Researcher: The target is the transcriptional regulator MraZ, from the Terrabacteria group: MFRGEHHYSLDDKGRVVLPSKFRRALGDTVVVTRGLDECVAVYAPAEWAKNEKKLRALPVSRRDFARFMLSSAEDIELDKQGRVSIPQHLREYAKIDREAVVVGMGNRLEIWGLANWKRYIAEVQAKAPALASELEDLSI

The starting binder is this nanobody: EVQLVESGGGLVQPGRSLTLSCAASGFTIRRYFMGWYRQAPGKQRELVAAIHHSYKYYADSVKGRFTISRDNAKNSIYLQMNSLRPEDTALYYCAAYRGLDESDYWGQGTQVTVSS

Co-folded model of the target and the binder:
Amino acid sequence: MFRGEHHYSLDDKGRVVLPSKFRRALGDTVVVTRGLDECVAVYAPAEWAKNEKKLRALPVSRRDFARFMLSSAEDIELDKQGRVSIPQHLREYAKIDREAVVVGMGNRLEIWGLANWKRYIAEVQAKAPALASELEDLSI
Amino acid sequence: EVQLVESGGGLVQPGRSLTLSCAASGFTIRRYFMGWYRQAPGKQRELVAAIHHSYKYYADSVKGRFTISRDNAKNSIYLQMNSLRPEDTALYYCAAYRGLDESDYWGQGTQVTVSS
Repeated sequence: MFRGEHHYSLDDKGRVVLPSKFRRALGDTVVVTRGLDECVAVYAPAEWAKNEKKLRALPVSRRDFARFMLSSAEDIELDKQGRVSIPQHLREYAKIDREAVVVGMGNRLEIWGLANWKRYIAEVQAKAPALASELEDLSI
Repeated sequence: EVQLVESGGGLVQPGRSLTLSCAASGFTIRRYFMGWYRQAPGKQRELVAAIHHSYKYYADSVKGRFTISRDNAKNSIYLQMNSLRPEDTALYYCAAYRGLDESDYWGQGTQVTVSS
């Protein structure tokens, strides 16, 4: 179960360290793919296999979504320091330059460019009063 | 409440152009995979074009003729349909989806008829 946010710099080869508390659950090889929020999604191989099975089972009407996810997926070995080399096409998709935020999302990690992360957090914060009102209406 | 409302359909002559619009409410389209689908009488619904951030998809039958675009400020997507053919005649739907476990959202559709 991945949680929290961690700020890291990429090196000149596009590598970013993954938080050490997650490395046992991830193992030596991870799967990286496009995330839906202009970020890079990182999965342990077993967790990716569950998603891959679901993507293959999607109806024909969702084939473009399956292709979007599957075509970007790559197996990447972590180096001895627990760094992942993010493929350039994924760095371009996620607009990752020198600074990244690694975020735990339960079943996966996400790697965000700092600017994209700040914009996302600002959007969430702008919606916080409306979200609190909705929760009160749900009586939970 | 989530709503997708298509507009811009109509009757047009072959070779002409038409622009479809889909306005979304109740959610922000920026974070959704958005698509245009069509269903001709007696046929199954088929994906025509899709957009998500910089990613775009077009069915082979419309490549080079149709262009999908998105305006996040207006919370809308568009389908520019050029060089229309009689076989493009269909009810055109806007759809949104985001995750493997989330429900799809669909509009009511707008009719496009291409005939002489």

How does it sit on the target?

Modeller: It has no reliable placement, so its contacts cannot be assigned. All structures here are computed, and every verdict on binding comes from a predicted interface score rather than a measurement. Residues are numbered sequentially along each chain, not by an antibody scheme.

Researcher: What happens on changing the binder's arginine 30 to proline in CDR1 and aspartate 104 to asparagine in CDR3?

Modeller: That variant is less likely to bind than the start, by the model. Both binding loops lose a charge, and proline restricts the backbone, but without a dependable pose the cause stays open.

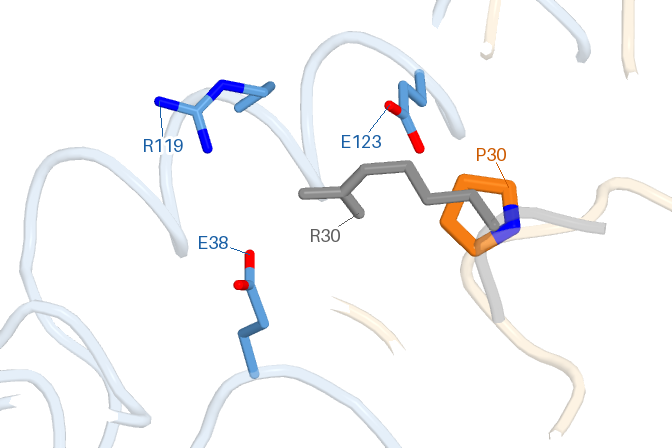
Arginine 30 to proline, with the old side chain gray, the new one orange, and target Glu38, Arg119 and Glu123 blue. In every panel, a dashed line is a polar contact in that particular model; the text follows the consensus of the predictions, so the two can differ.

Researcher: And histidine 52 to tyrosine in CDR2, with aspartate 101 to serine in CDR3?

Modeller: The pair is inferior by the score. With a larger ring in one loop and an acid removed from the other, the binder's position remains unresolved.

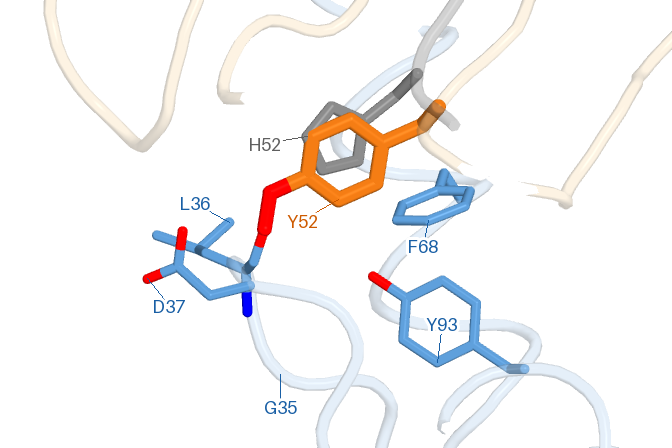
Histidine 52 to tyrosine, with target Leu36, Asp37, Phe68 and Tyr93.

Researcher: What about histidine 53 to lysine in CDR2?

Modeller: It is predicted to destabilize the complex. A flexible positive chain replaces a ring, though there are no trustworthy contacts to explain the loss.

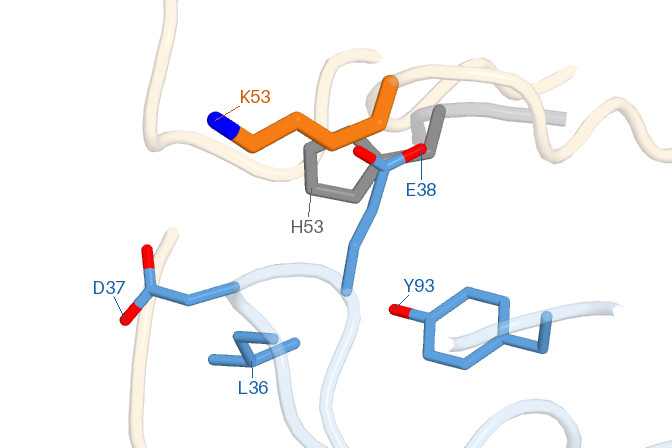
Histidine 53 to lysine, with target Leu36, Asp37, Glu38 and Tyr93.

Researcher: Arginine 31 to threonine in CDR1, plus leucine 100 to methionine in CDR3?

Modeller: This is also inferior to the start by the score. The placement is still uncertain, and the lost charge cannot be separated from the more flexible hydrophobic chain.

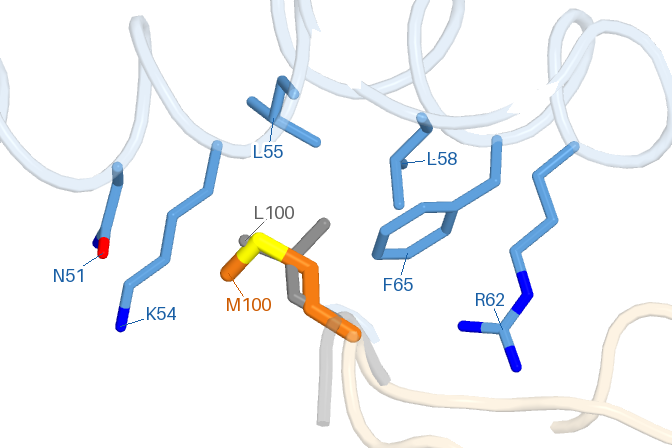
Leucine 100 to methionine, with target Lys54, Leu55, Leu58 and Phe65.

Researcher: How does glutamate 102 to aspartate in CDR3 fare?

Modeller: It is about as likely to bind as the start, by the model. The side chain shortens but keeps its charge, and no clear pose emerges. The start remains the current lead.

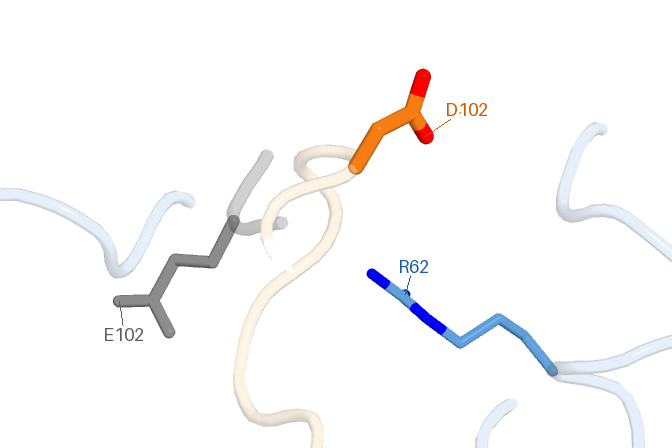
Glutamate 102 to aspartate, with target Arg62 and the old binder laid onto the new pose.

Researcher: And aspartate 101 to tyrosine?

Modeller: Binding is less likely, by the model. Trading this CDR3 acid for an aromatic ring leaves the binder unplaced, so no structural reason is available.

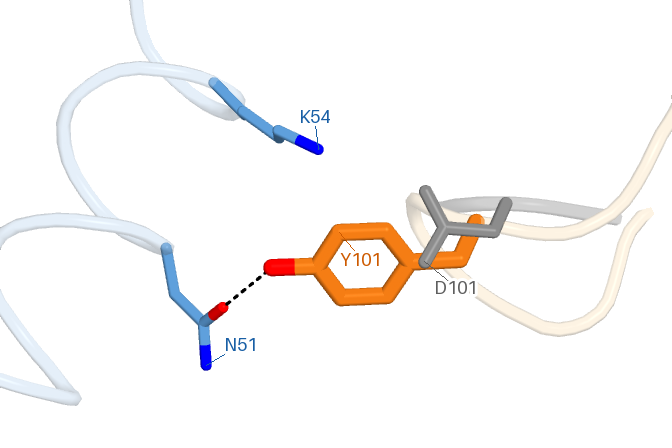
Aspartate 101 to tyrosine, with target Asn51 and Lys54.

Researcher: What about histidine 53 to phenylalanine together with leucine 100 to phenylalanine?

Modeller: That variant is far more likely to bind, by the model, and becomes the current lead. It has a well-defined pose. Binder Phe53 rests against target Asp37 and Glu38 in a loop, while binder Phe100 nestles among target Lys54, Leu55, Leu58 and Phe65. That largely helical, hydrophobic patch plausibly suits a broad nonpolar ring, but the gain belongs to the pair.

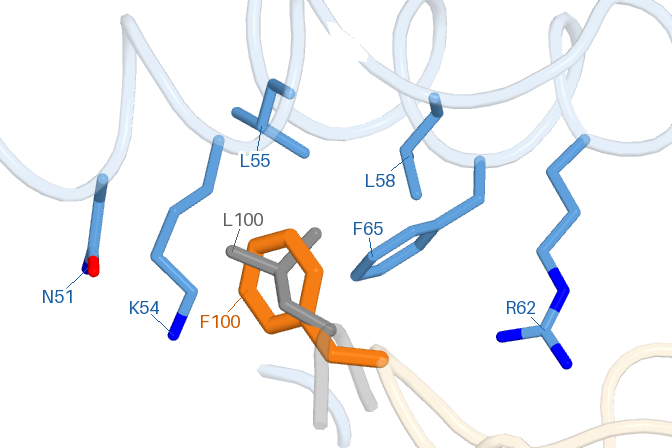
Leucine 100 to phenylalanine, with target Lys54, Leu55, Leu58 and Phe65.

Researcher: From there, arginine 31 to isoleucine?

Modeller: The change is predicted to destabilize the complex. Binder Arg31 forms a salt bridge with target Asp37 and lies against target Tyr120, whereas isoleucine only grazes Asp37. Those contacts seem to outweigh the drawback of having arginine near the target's positive Lys127.

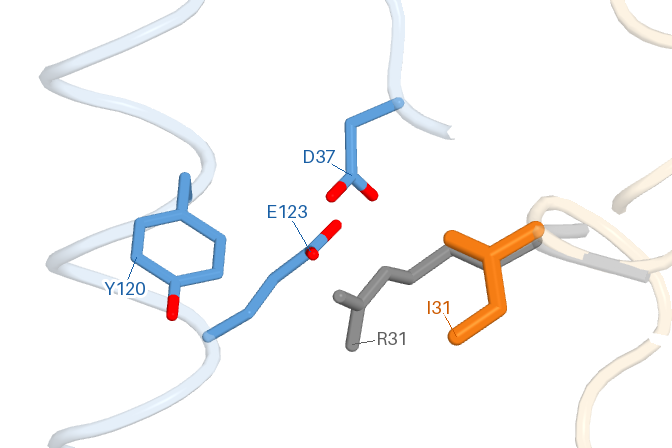
Arginine 31 to isoleucine, with target Asp37, Tyr120 and Glu123.

Researcher: Glycine 99 to phenylalanine and aspartate 101 to serine, both in CDR3?

Modeller: Together they are far inferior by the score. In the current lead, both positions hydrogen bond through their backbones to target Arg62. The variant no longer has a reliable pose, perhaps because the loop cannot keep its shape.

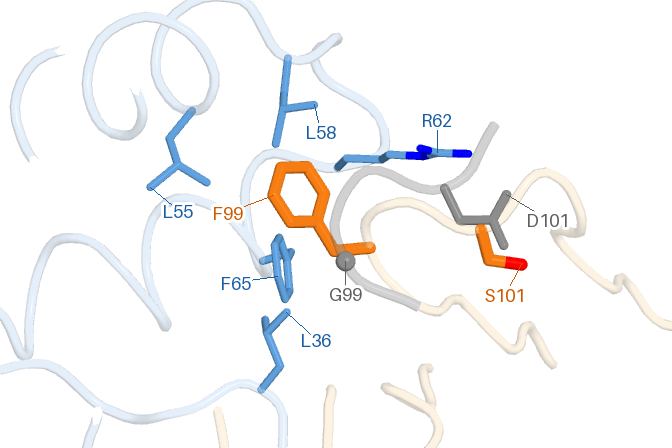
Glycine 99 to phenylalanine and aspartate 101 to serine, with target Leu36, Arg62 and Phe65.

Researcher: And glycine 99 to phenylalanine alone?

Modeller: It is far less likely to bind, by the model, even without the serine. The new ring reaches target Leu36, but the backbone bond to target Arg62 disappears, and binder Phe100 loses touch with target Lys54. Glycine's small size and backbone freedom probably let this loop seat closely.

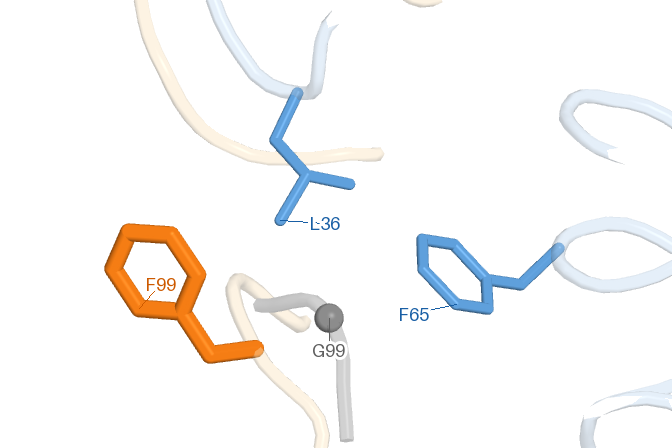
Glycine 99 to phenylalanine, with target Leu36 and Phe65.

Researcher: What of tyrosine 57 to aspartate in CDR2, with aspartate 104 to glutamine?

Modeller: The pair is predicted to stabilize the complex, and both changes join the current lead. Binder Tyr57 simply leans on target Arg67, while aspartate adds a salt bridge to it and touches target Asp64. Binder position 104 gives up its salt bridge to target Arg62, now just brushing it, and binder Tyr97 loses a hydrogen bond to the target's Phe65 backbone. The new charge pair may outweigh these losses, though neither change is isolated.

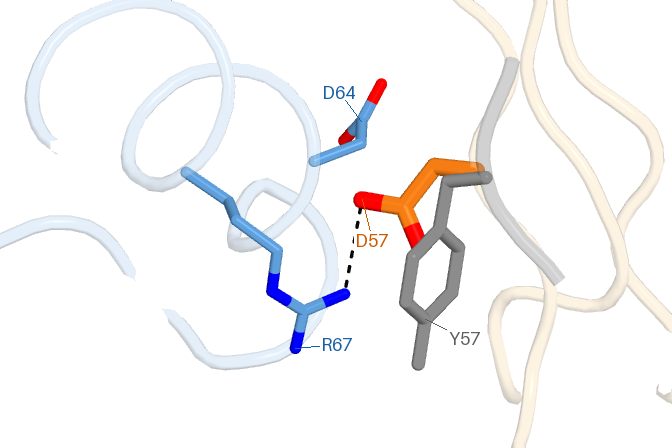
Tyrosine 57 to aspartate, with target Asp64 and Arg67.

Researcher: Then histidine 52 to tyrosine with aspartate 57 to asparagine?

Modeller: That is far inferior by the score. Binder Asn57 hydrogen bonds to target Asp64, but the salt bridge to target Arg67 is gone. At binder position 52, the hydrogen bond moves from the target's Leu36 backbone to that of Asp37, and neighbouring binder Phe53 parts from target Tyr93. Contacts form elsewhere, yet the lost charge or the bulkier ring apparently costs more.

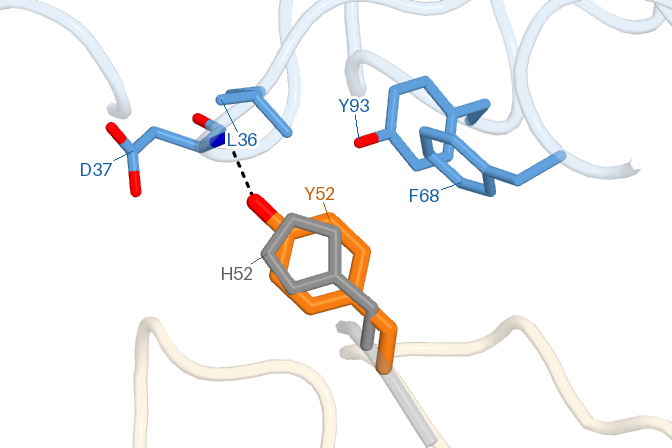
Histidine 52 to tyrosine, with target Leu36, Asp37, Phe68 and Tyr93.

Researcher: Tyrosine 55 to glutamine in CDR2, plus phenylalanine 100 to tyrosine?

Modeller: These are predicted to destabilize the complex greatly. Binder Gln55 still meets target Phe68, but replaces ring packing against target Arg34 with a hydrogen bond. Binder Tyr100 gains a backbone bond to target Arg62 and loses target Leu58. Added polarity may suit these surfaces poorly, though either change could dominate.

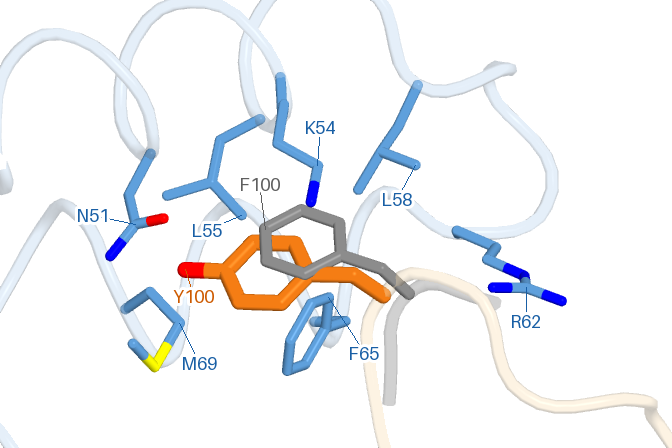
Phenylalanine 100 to tyrosine, with target Lys54, Leu55, Leu58, Arg62 and Phe65.

Researcher: How about phenylalanine 33 to isoleucine in CDR1 and aspartate 57 to tyrosine?

Modeller: Binding is far less likely, by the model. Binder Phe33 spans target Leu36, Phe65 and Phe68, while isoleucine keeps only Phe68 and picks up target Met69. Binder Tyr57 hydrogen bonds to target Asp64 but cannot form the salt bridge to target Arg67. The whole binder shifts, suggesting that one or both replaced residues help hold it in place.

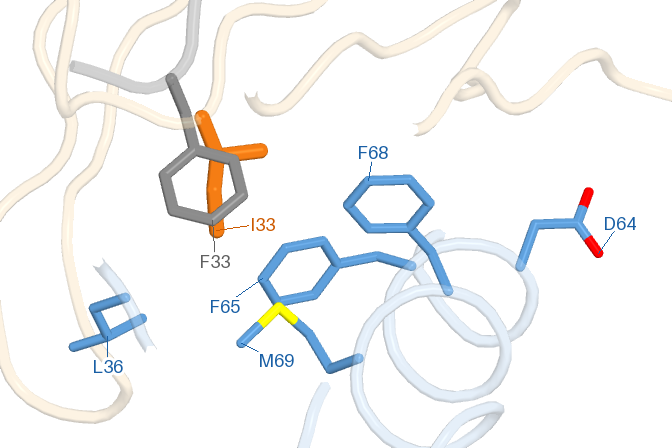
Phenylalanine 33 to isoleucine, with target Leu36, Phe65, Phe68 and Met69.

Researcher: And glutamate 102 to proline?

Modeller: It is superior by the score and is carried into the current lead. The glutamate has no consistent target contact, whereas binder Pro102 hydrogen bonds through its backbone to target Arg62. Binder Asp101 gains a similar bond, and binder Tyr97 touches target Asp64 and recovers its bond to the target's Phe65 backbone. Proline may steady CDR3 in a favorable shape, offsetting a lost salt bridge between binder Arg98 and target Asp37.

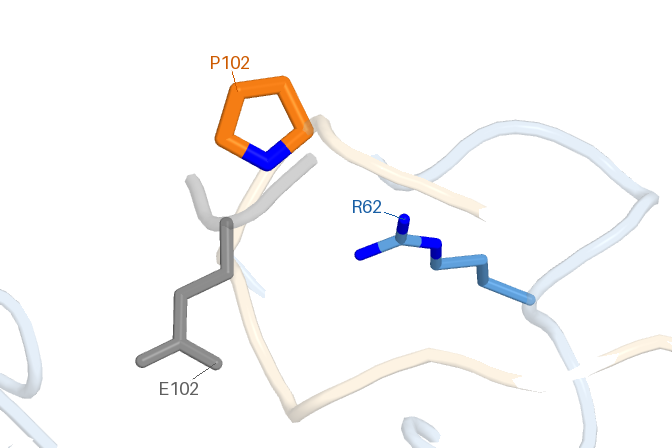
Glutamate 102 to proline, with target Arg62.

Researcher: Phenylalanine 53 to arginine with aspartate 57 to lysine?

Modeller: The variant is far less likely to bind, by the model, and its placement becomes uncertain. It removes both the ring lying against target Asp37 and Glu38 and the acid paired with target Arg67. Lysine could repel that arginine, but this is an inference from the earlier pose.

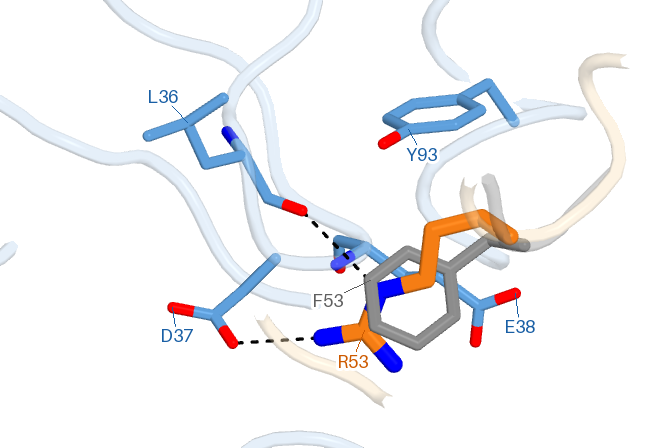
Phenylalanine 53 to arginine, with target Leu36, Asp37, Glu38 and Tyr93.

Researcher: What does tyrosine 97 to phenylalanine do in CDR3?

Modeller: It is predicted to destabilize the complex severely. The ring still lies against target Arg62 and Phe65, but its hydrogen bonds to target Asp64 and the Phe65 backbone vanish, and other contacts rearrange. Since only a hydroxyl is removed, that group probably acts as a polar anchor.

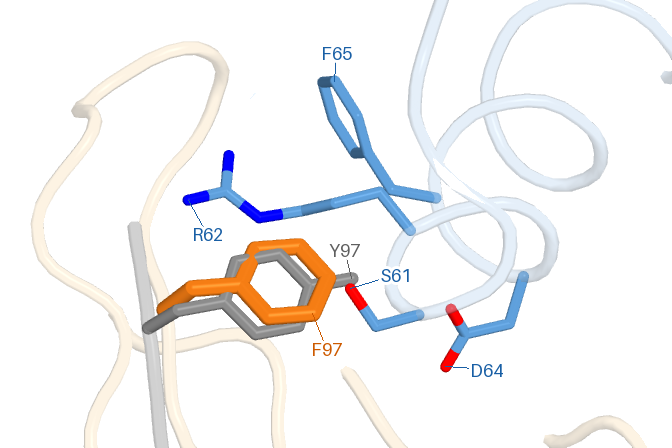
Tyrosine 97 to phenylalanine, with target Ser61, Arg62, Asp64 and Phe65.

Researcher: And phenylalanine 100 to serine?

Modeller: That is far inferior by the score. Serine gives up the packing against target Lys54, Leu55 and Leu58 and only skims target Arg62 and Phe65. Binder Ser103 also loses its backbone bond to that arginine. A small polar side chain appears to leave the hydrophobic patch uncovered.

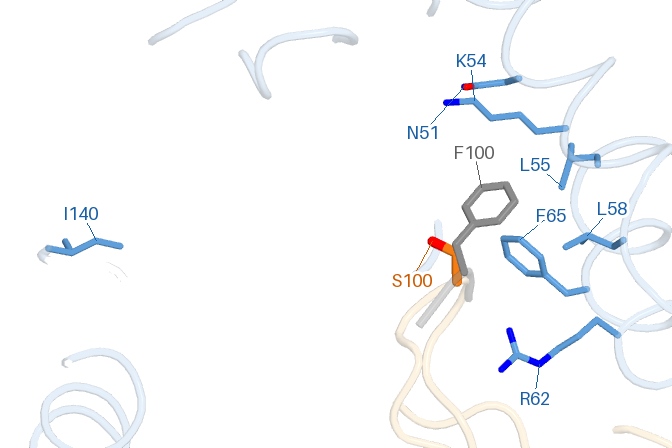
Phenylalanine 100 to serine, with target Lys54, Leu55, Leu58, Arg62 and Phe65.

Researcher: Which design ranks highest overall?

Modeller: The one combining histidine 53 to phenylalanine, tyrosine 57 to aspartate, leucine 100 to phenylalanine, glutamate 102 to proline and aspartate 104 to glutamine. It is far more likely to bind than the start, by the model, and its interface is confidently predicted.

Its sequence is: EVQLVESGGGLVQPGRSLTLSCAASGFTIRRYFMGWYRQAPGKQRELVAAIHFSYKDYADSVKGRFTISRDNAKNSIYLQMNSLRPEDTALYYCAAYRGFDPSQYWGQGTQVTVSS

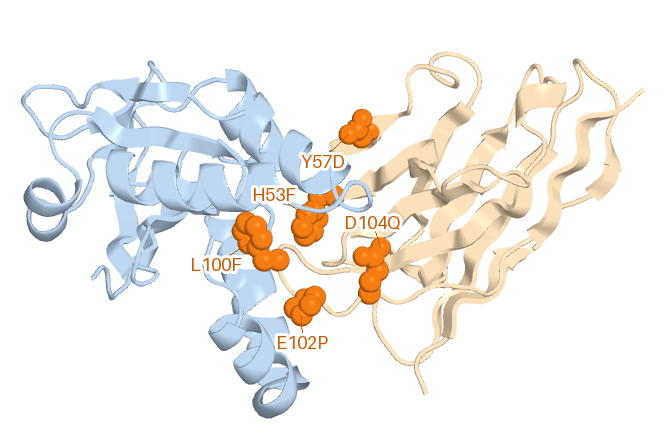
The whole final complex, with the target pale blue, the binder pale orange, and side chains that differ from the start as orange spheres.

Researcher: So what does this target want from a binder?

Modeller: The predictions favor aromatic packing bordered by matching charges. In the binder's CDR3, single changes support a large nonpolar ring at 100 for the patch around target Leu55, Leu58 and Phe65, and tyrosine at 97, with its hydroxyl, for target Asp64 and the Phe65 backbone. They also favor glycine at 99 and proline at 102, in a stretch that offers its backbone to target Arg62. In CDR1, they favor arginine at 31 facing target Asp37.

Evidence from paired changes is less direct. It points to an acid at binder position 57 opposite target Arg67, and to rings at binder positions 33, 53 and 55, which together cover target Arg34, Leu36, Asp37, Glu38, Phe65 and Phe68.

In the binder, the predictions argue against bulk at 99, a small polar residue at 100, removing the hydroxyl at 97, trading Arg31 for isoleucine, and placing positive charges at 53 and 57 together.